# Side-chain substitutions in a minibinder against a DUF1851 protein

The target was a DUF1851 domain-containing protein from Hymenobacter sp.

Target sequence: MKDFLAAYHPEPTAAIAPTQLAQYQSALPAEVLTLWQEHGFCQFNGGLLRLVDPALYRPALTQWLGGERPHYVPFALSAFGDLFYYRRLTETDADVCLLDPHYRRVATCAWSAADFFTDYLLDEEVREDVLRESLAEEAKAALGPLAPNEIFCFTPALALGGAEELAYLTKGDAPTHLQLLFGLIQ

Starting binder: MLSPEEFEELYAKLKKLVDEFRELHKRLREAIERGDREAVAEVLRKIEEVRKKYAETYNKYFSR

Predicted complex (target, then binder):
């Protein structure tokens, strides 16, 4: 976690109530719970990555996965609306997955939460290709900082022939945008 | 946060533009395959017009 925090500089956006923290003690990995205790719901590097309230994103995850998954917990969001979720498969097996709303796909990012924070998120190709770090910096400079639960939205969506270009970005509410995309890119 | 009515209005407008995109991309592929350079240029211009309309429509609901 020291290497993660050296690369991802936390900025608190909201406090987590003790009852919220207690609610997730058995549902989320220690790495996420420790970050919540120390920094709350927070953003990193100007919103490149956010730790989010799972309750705000569970409806989107349920919709996109085609049903409720009680042991899947969304916990992080990219600047562009990629949704990371913790997936508990057995008592001893859990991983971290990505819901990619841009191309309607899911992928396994890491085979543990530890590897997600200490390996996956530190990979230069992940930072540029998944998080789109360079474009996020340009968008922040041109459009201003992201509010909590706000993302940079491609208009039109990438799956619909949109382009990853600053001229086609706007800001929007992440839960709402995920709901729109689900309907539009079927 | 959009009201349910605002969401449905935005969705309907964007869905119409999505349908236009899909038709224009089909026309683009056909023009390229037949080597019709004038048709390619015209279809690309129309695609850009629809991109602008999409962005303008989206922004009305989020930039108010």
């Amino acid at each position: 976690m020291k290497d993660f925090l050296a690369a991802y500089h936390p900025e608190p956006t909201a406090a987590i109530a003790p009852t919220q923290l207690a609610q997730y003690q058995s549902a989320l990995p220690a790495e996420v719970l420790t970050l919540w205790q120390e920094h709350g719901f927070c953003q990193f590097n100007g919103g490149l990555l956010r730790l989010v309230d799972p309750a705000l994103y569970r409806p989107a995850l349920t919709q996109w996965l085609g049903g409720e998954r009680p042991h899947y917990v969304p916990f992080a969001l990219s600047a562009f609306g990629d949704l990371f979720y913790y997936r508990r498969l057995t008592e001893t097996d859990a991983d971290v997955c990505l819901l990619d709303p841009h191309y309607r796909r899911v992928a396994t990012c890491a085979w543990s939460a530890a590897d997600f924070f200490t390996d996956y998120l530190l990979d230069e190709e992940v930072r540029e290709d998944v998080l789109r770090e360079s474009l996020a910096e340009e968008a922040k400079a041109a459009l201003g900082p992201l509010a909590p639960n706000e993302i940079f939205c491609f208009t039109p969506a990438l799956a619909l022939g949109g382009a990853e270009e600053l001229a086609y970005l706007t800001k929007g509410d992440a839960p709402t945008h995920l709901q729109l995309l689900f309907g539009l890119i079927q | 946060m959009l009201s349910p009515e605002e969401f449905e209005e935005l969705y309907a407008k964007l869905k119409k533009l999505v349908d236009e995109f899909r038709e224009l991309h089909k026309r683009l592929r056909e023009a390229i395959e037949r080597g019709d350079r004038e048709a390619v240029a015209e279809v690309l211009r129309k695609i850009e017009e629809v991109r602008k309309k999409y962005a303008e429509t989206y922004n009305k609901y989020f930039s108010r």

All structures and binding outcomes here are computed predictions, not measurements.

## Round 1

The first variant was L2F/K15M/R22F/N59E. The binder's Leu2 had touched target Thr176 and its Lys15 target Leu184, while Arg22 and Asn59 hydrogen-bonded to the target's Leu184 backbone and Thr170, respectively. The variant was a far poorer predicted binder and could not be placed reliably. Phenylalanine cannot donate arginine's hydrogen bond, one possible cause among several.

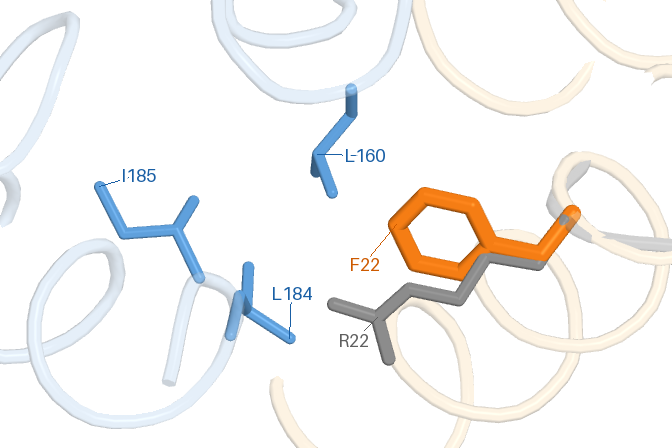
R22F overlaid on the earlier pose near target Leu160, Leu184 and Ile185, with the old side chain gray, the new one orange and target residues blue. Dashes in these pictures mark polar contacts in a single prediction; the discussion ignores those that don't recur across predictions.

## Round 2

F7M/F62I replaced two aromatic rings. Phe7 had rested against target Thr176, Gln179 and Leu180, and Phe62 against Gly172, Thr176 and Leu180. The pair was predicted to impair binding, and the pose became uncertain. Both replacements were hydrophobic, suggesting that shape also mattered.

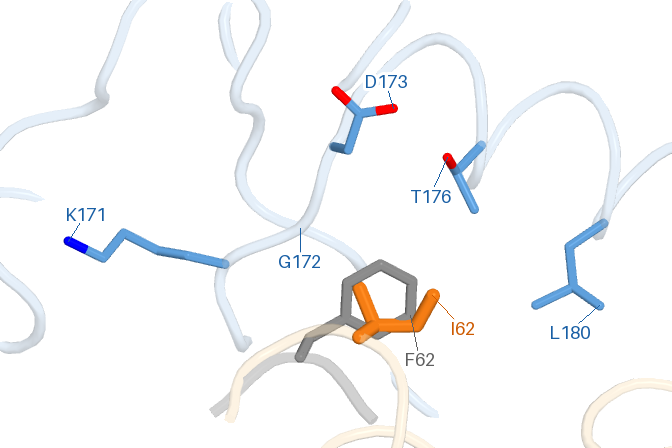
F62I beside target Gly172, Thr176 and Leu180.

## Round 3

In M1L/F7Y/E48R, Met1 had grazed target Asp173 and Thr176, Phe7 had covered Thr176, Gln179 and Leu180, and Glu48 had hydrogen-bonded to Tyr168. The predicted effect was strongly negative, with no dependable pose. The added hydroxyl at position 7 or the charge reversal at 48 may have been responsible.

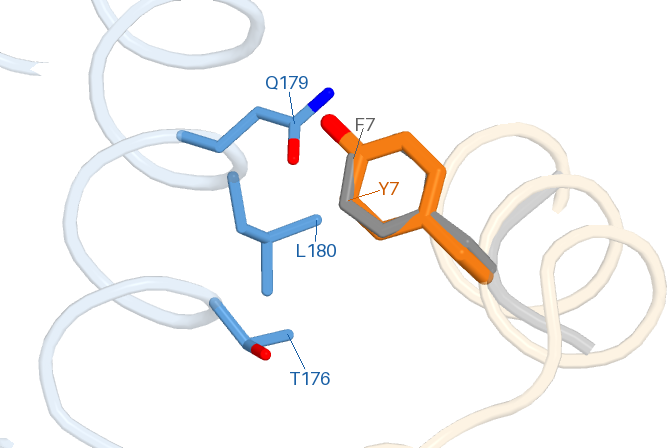
F7Y beside target Thr176, Gln179 and Leu180.

## Round 4

F21L altered a first-helix residue that lay against target Pro156. This variant was a better predicted binder and became the current lead. Leu21 kept the same partner, so the contacts did not explain the gain; a smaller nonpolar side chain may simply have fitted better.

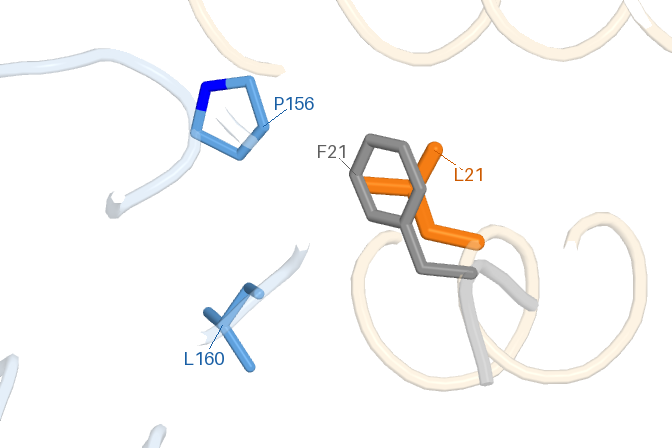
F21L beside target Pro156 and Leu160.

## Round 5

Next came L10A/K15Y/Y58K/R64Q. Leu10 had contacted target Leu180 and Lys15 target Leu184; Arg64 had no regular partner. Tyr58 had spanned target Cys153, Thr155, Thr170 and His177, hydrogen-bonding to the histidine. The variant underperformed badly in silico and lacked a credible pose. Losing the well-connected ring at 58 was a plausible cause.

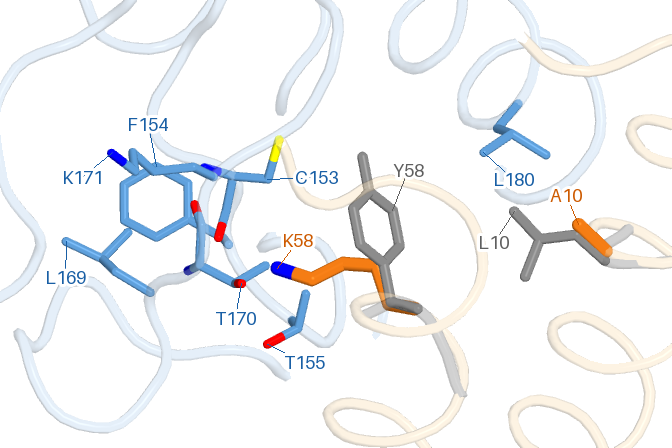
Y58K and L10A overlaid on the earlier pose near target Cys153, Thr155, Thr170 and Leu180.

## Round 6

Y11F/K26R paired two conservative substitutions. Tyr11 had lain across target Leu180, Gly183 and Leu184, hydrogen-bonding to the Gly183 backbone, while Lys26 had no steady contact. The pair was predicted to be harmless but no improvement, and was not kept. Phe11 retained the same neighbors without the hydrogen bond, suggesting that the ring mattered more than the hydroxyl.

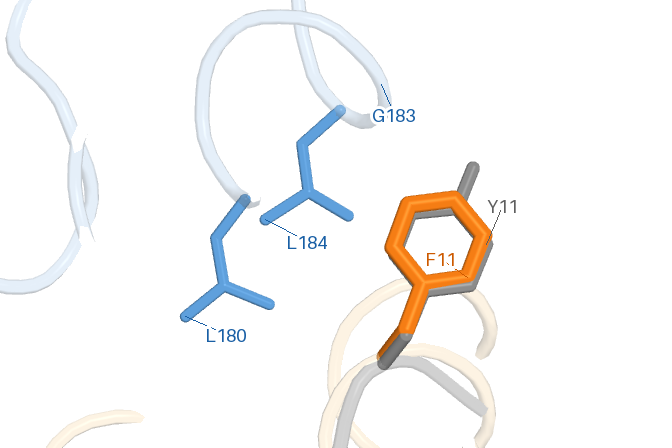
Y11F beside target Leu180, Gly183 and Leu184.

## Round 7

Before L10V/N59S/F62M, Leu10 touched target Leu180, Asn59 hydrogen-bonded to Thr170, and Phe62 met Gly172, Asp173, Thr176 and Leu180. The combination was predicted to improve binding and became the current lead.

Val10 only brushed Leu180, Ser59 kept the Thr170 bond, and Met62 settled against Thr176 and His177. The binder's Tyr58 now reached Leu180, and its Ser63 bonded to the target's Lys171 backbone. A flexible methionine and a compact serine may have let the second helix sit better, although no substitution was isolated.

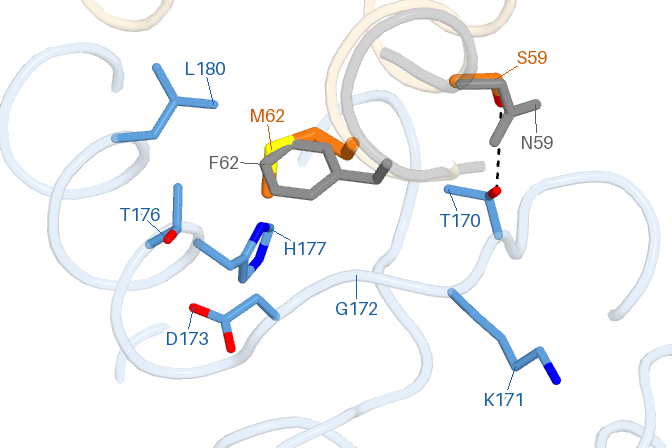
F62M and N59S beside target Thr170, Thr176, His177 and Leu180.

## Round 8

F7S/K15L/V18G changed three first-helix residues: Phe7 on target Thr176, Gln179 and Leu180, Lys15 on Leu184, and Val18 on Leu160. Predicted binding was severely impaired, and no reliable arrangement emerged. Serine and glycine removed nonpolar surface, and glycine may also have destabilized the helix.

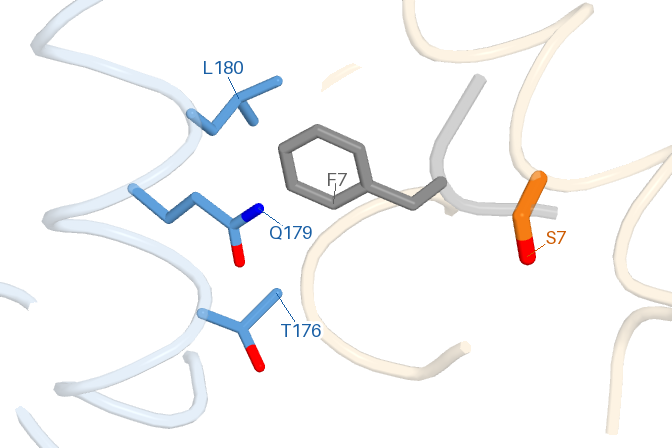
F7S overlaid on the earlier pose near target Thr176, Gln179 and Leu180.

## Round 9

In L14Q/R51L/M62Y, Leu14 had contacted target Leu180 and Leu184, Arg51 had met Pro156 and Tyr168, and Met62 had touched Thr176 and His177. The result was a much poorer predicted binder of uncertain orientation. Placing a polar amide against two leucines was one likely cost.

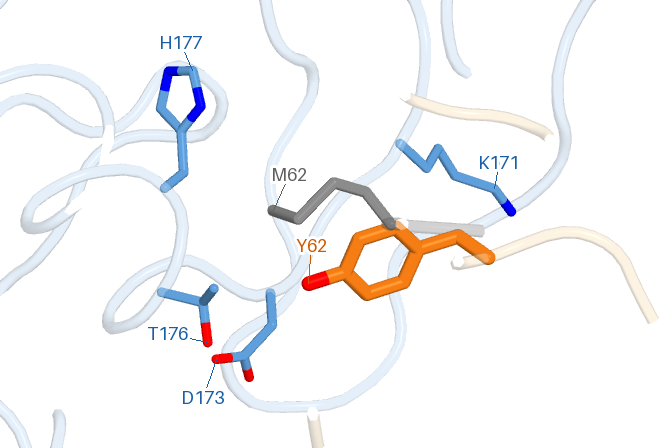
M62Y overlaid on the earlier pose near target Thr176 and His177.

## Round 10

F7H/R22L replaced the ring lying on target Thr176, Gln179 and Leu180 and the arginine bonded to the Leu184 backbone. The pair was predicted to be very harmful, leaving the pose unresolved. Histidine is more polar than phenylalanine and leucine's side chain cannot hydrogen-bond, so either could have contributed.

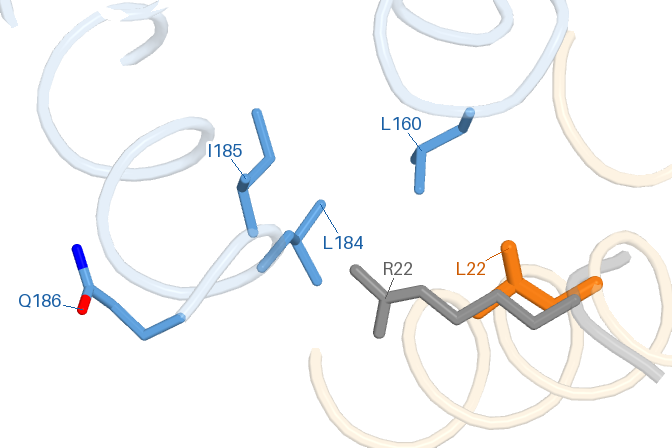
R22L beside target Leu160, Leu184, Ile185 and Gln186.

## Round 11

R51I/Y54N/A55N fell within the second helix. Arg51 had rested on target Pro156 and Tyr168, Tyr54 had covered Thr155 and Pro156, and Ala55 had grazed Thr155. The predicted effect was sharply negative, without a trustworthy pose. Asparagine probably replaced the ring against proline poorly, and it is also a weak helix former.

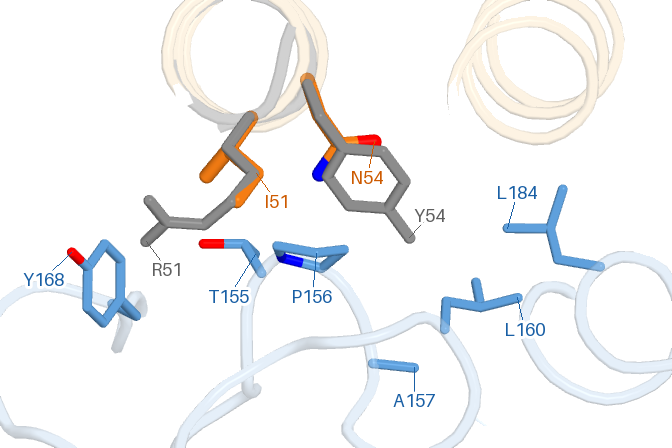
R51I and Y54N overlaid on the earlier pose near target Thr155, Pro156 and Tyr168.

## Round 12

V18E/A55R/Y58D introduced three charges. Val18 had touched target Leu160, Ala55 had skimmed Thr155, and Tyr58 had bridged Cys153, Thr155, Thr170, His177 and Leu180. This variant fell far below the current lead in silico and could not be positioned with confidence. Burying charges against largely uncharged surfaces was probably costly.

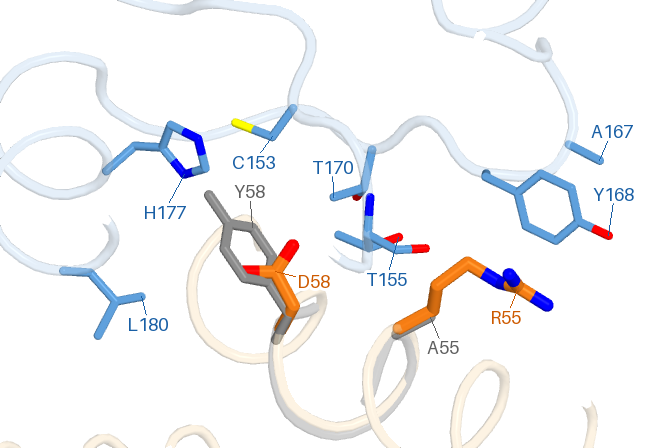
Y58D and A55R overlaid on the earlier pose near target Cys153, Thr155, Thr170 and His177.

## Round 13

F7Y/R51K/A55F revisited Phe7 on target Thr176, Gln179 and Leu180, Arg51 on Pro156 and Tyr168, and Ala55 at the edge of Thr155. It was predicted to impair binding greatly and gave no convincing pose. A bulky ring may have crowded position 55, though Tyr7 had also appeared in the unfavorable round 3.

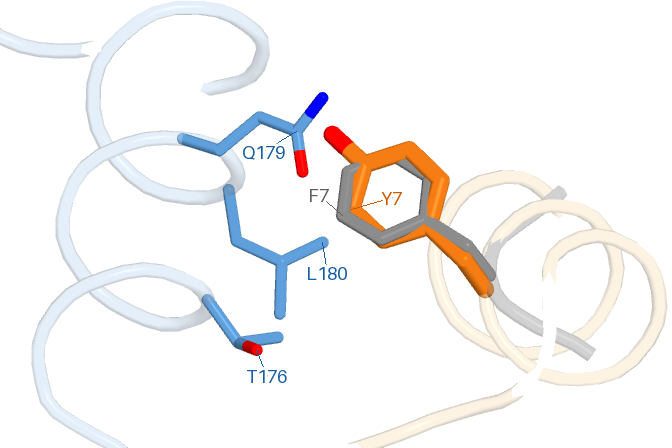
F7Y beside target Thr176, Gln179 and Leu180.

## Round 14

In S3T/V10F/Y58H/K60E, Ser3 and Lys60 had no steady partners. Val10 had only brushed target Leu180, while Tyr58 had contacted Cys153, Thr155, Thr170, Leu180 and its hydrogen-bond partner His177. The variant outperformed the current lead in silico and replaced it.

Phe10 lay firmly against Leu180. His58 lost that leucine but kept Cys153 and Thr155 and hydrogen-bonded to both Thr170 and His177. The binder's Met62 gained target Gly172, Ser63 lost its bond to Lys171, and Thr3 and Glu60 stayed clear of the target. Fuller coverage of Leu180 by Phe10 may have helped, but the credit could not be divided.

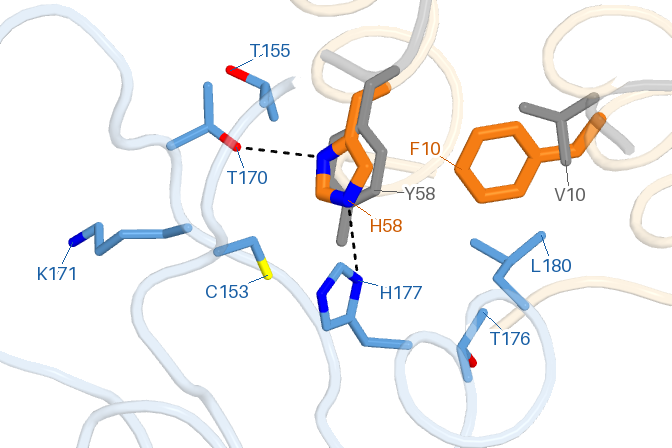
Y58H and V10F beside target Thr155, Thr170, His177 and Leu180.

## Round 15

I32E/H58Y changed a residue without steady target contact and the histidine bonded to target Thr170 and His177. The pair was predicted to be helpful and became the current lead. Tyr58 regained Leu180 and kept the His177 bond, touching Thr170 without bonding to it. Its larger ring may have filled the site better, although Glu32, still out of contact, could have contributed indirectly.

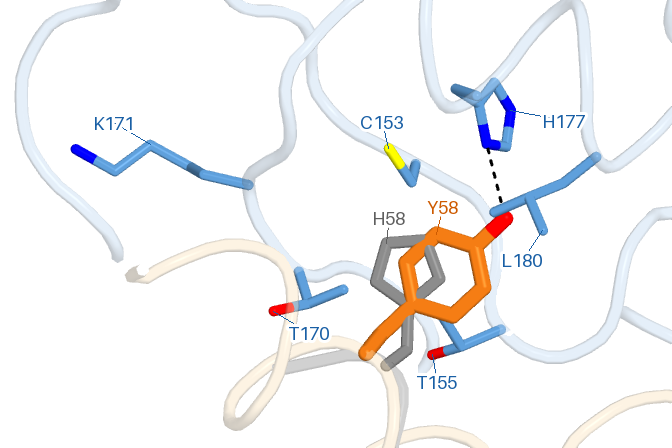
H58Y beside target Cys153, Thr155, Thr170, His177 and Leu180.

## Round 16

R51I was tested alone. Arg51 had lain against target Pro156 and Tyr168 and hydrogen-bonded to the Ala167 backbone. The variant was a poorer predicted binder. Ile51 kept both packing partners but lost the hydrogen bond, suggesting that arginine's reach and polar tip added something beyond nonpolar contact.

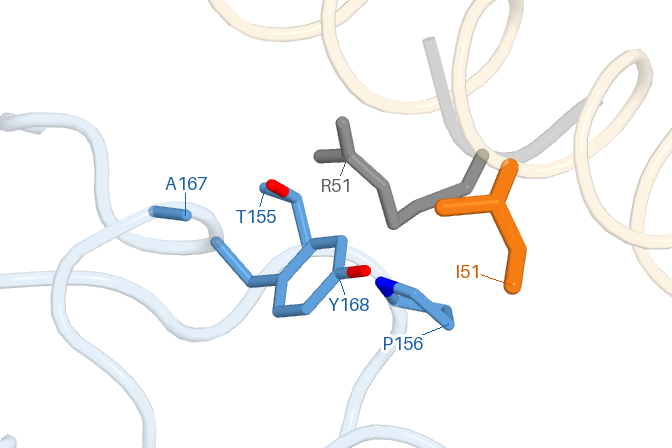
R51I beside target Pro156, Ala167 and Tyr168.

## Round 17

Before R22E/A55I/S59N/M62V, Arg22 and Ser59 bonded to the target's Leu184 backbone and Thr170, respectively. Ala55 grazed Thr155, and Met62 touched Gly172, Asp173, Thr176 and His177. The predicted effect was heavily negative, and no secure pose was found. Glutamate cannot donate to a backbone carbonyl and valine lacks methionine's reach, but the cause remained unresolved.

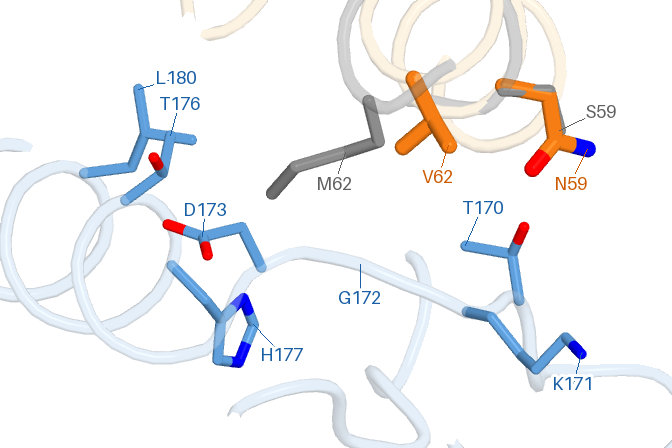
M62V and S59N overlaid on the earlier pose near target Thr170, Gly172, Thr176 and His177.

## The final design

The best design came from round 15 and carried S3T/L10F/F21L/I32E/N59S/K60E/F62M relative to the start. It was a far better predicted binder, with a confidently modelled interface.

Final binder: MLTPEEFEEFYAKLKKLVDELRELHKRLREAEERGDREAVAEVLRKIEEVRKKYAETYSEYMSR

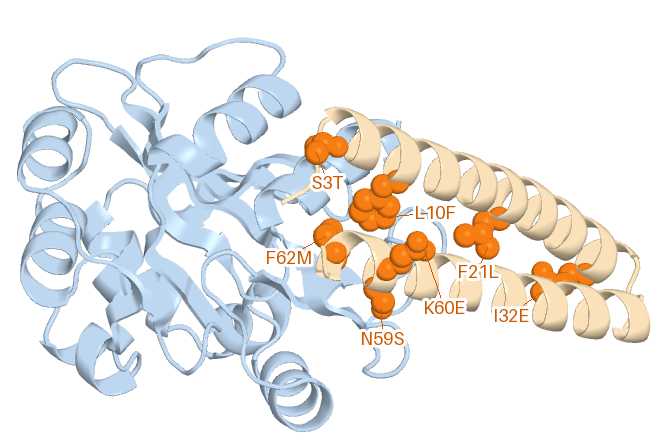
The final complex, with the target pale blue, the binder pale orange and side chains differing from the start as orange spheres.

## What the predictions favor

The predictions favored nonpolar coverage of target Leu180 and Leu184 by the binder's Phe7, Phe10, Leu14 and an aromatic ring at 11, with Val18 reaching Leu160. Target Pro156 suited leucine at 21 better than phenylalanine, alongside Tyr54. On the second helix, the best design used Tyr58 to span the site around target His177, a small hydrogen-bonding Ser59 for Thr170, and a flexible Met62 against Thr176. Arg22 and Arg51 supplied hydrogen bonds to the target backbone.

The predictions argued against replacing Phe7, Arg22 or Arg51, enlarging Ala55, or placing charged or small polar residues at 14, 18, 54 or 58. Only the preferences at 21 and 51 rested on single substitutions; the rest were inferred from combined changes and modelled contacts.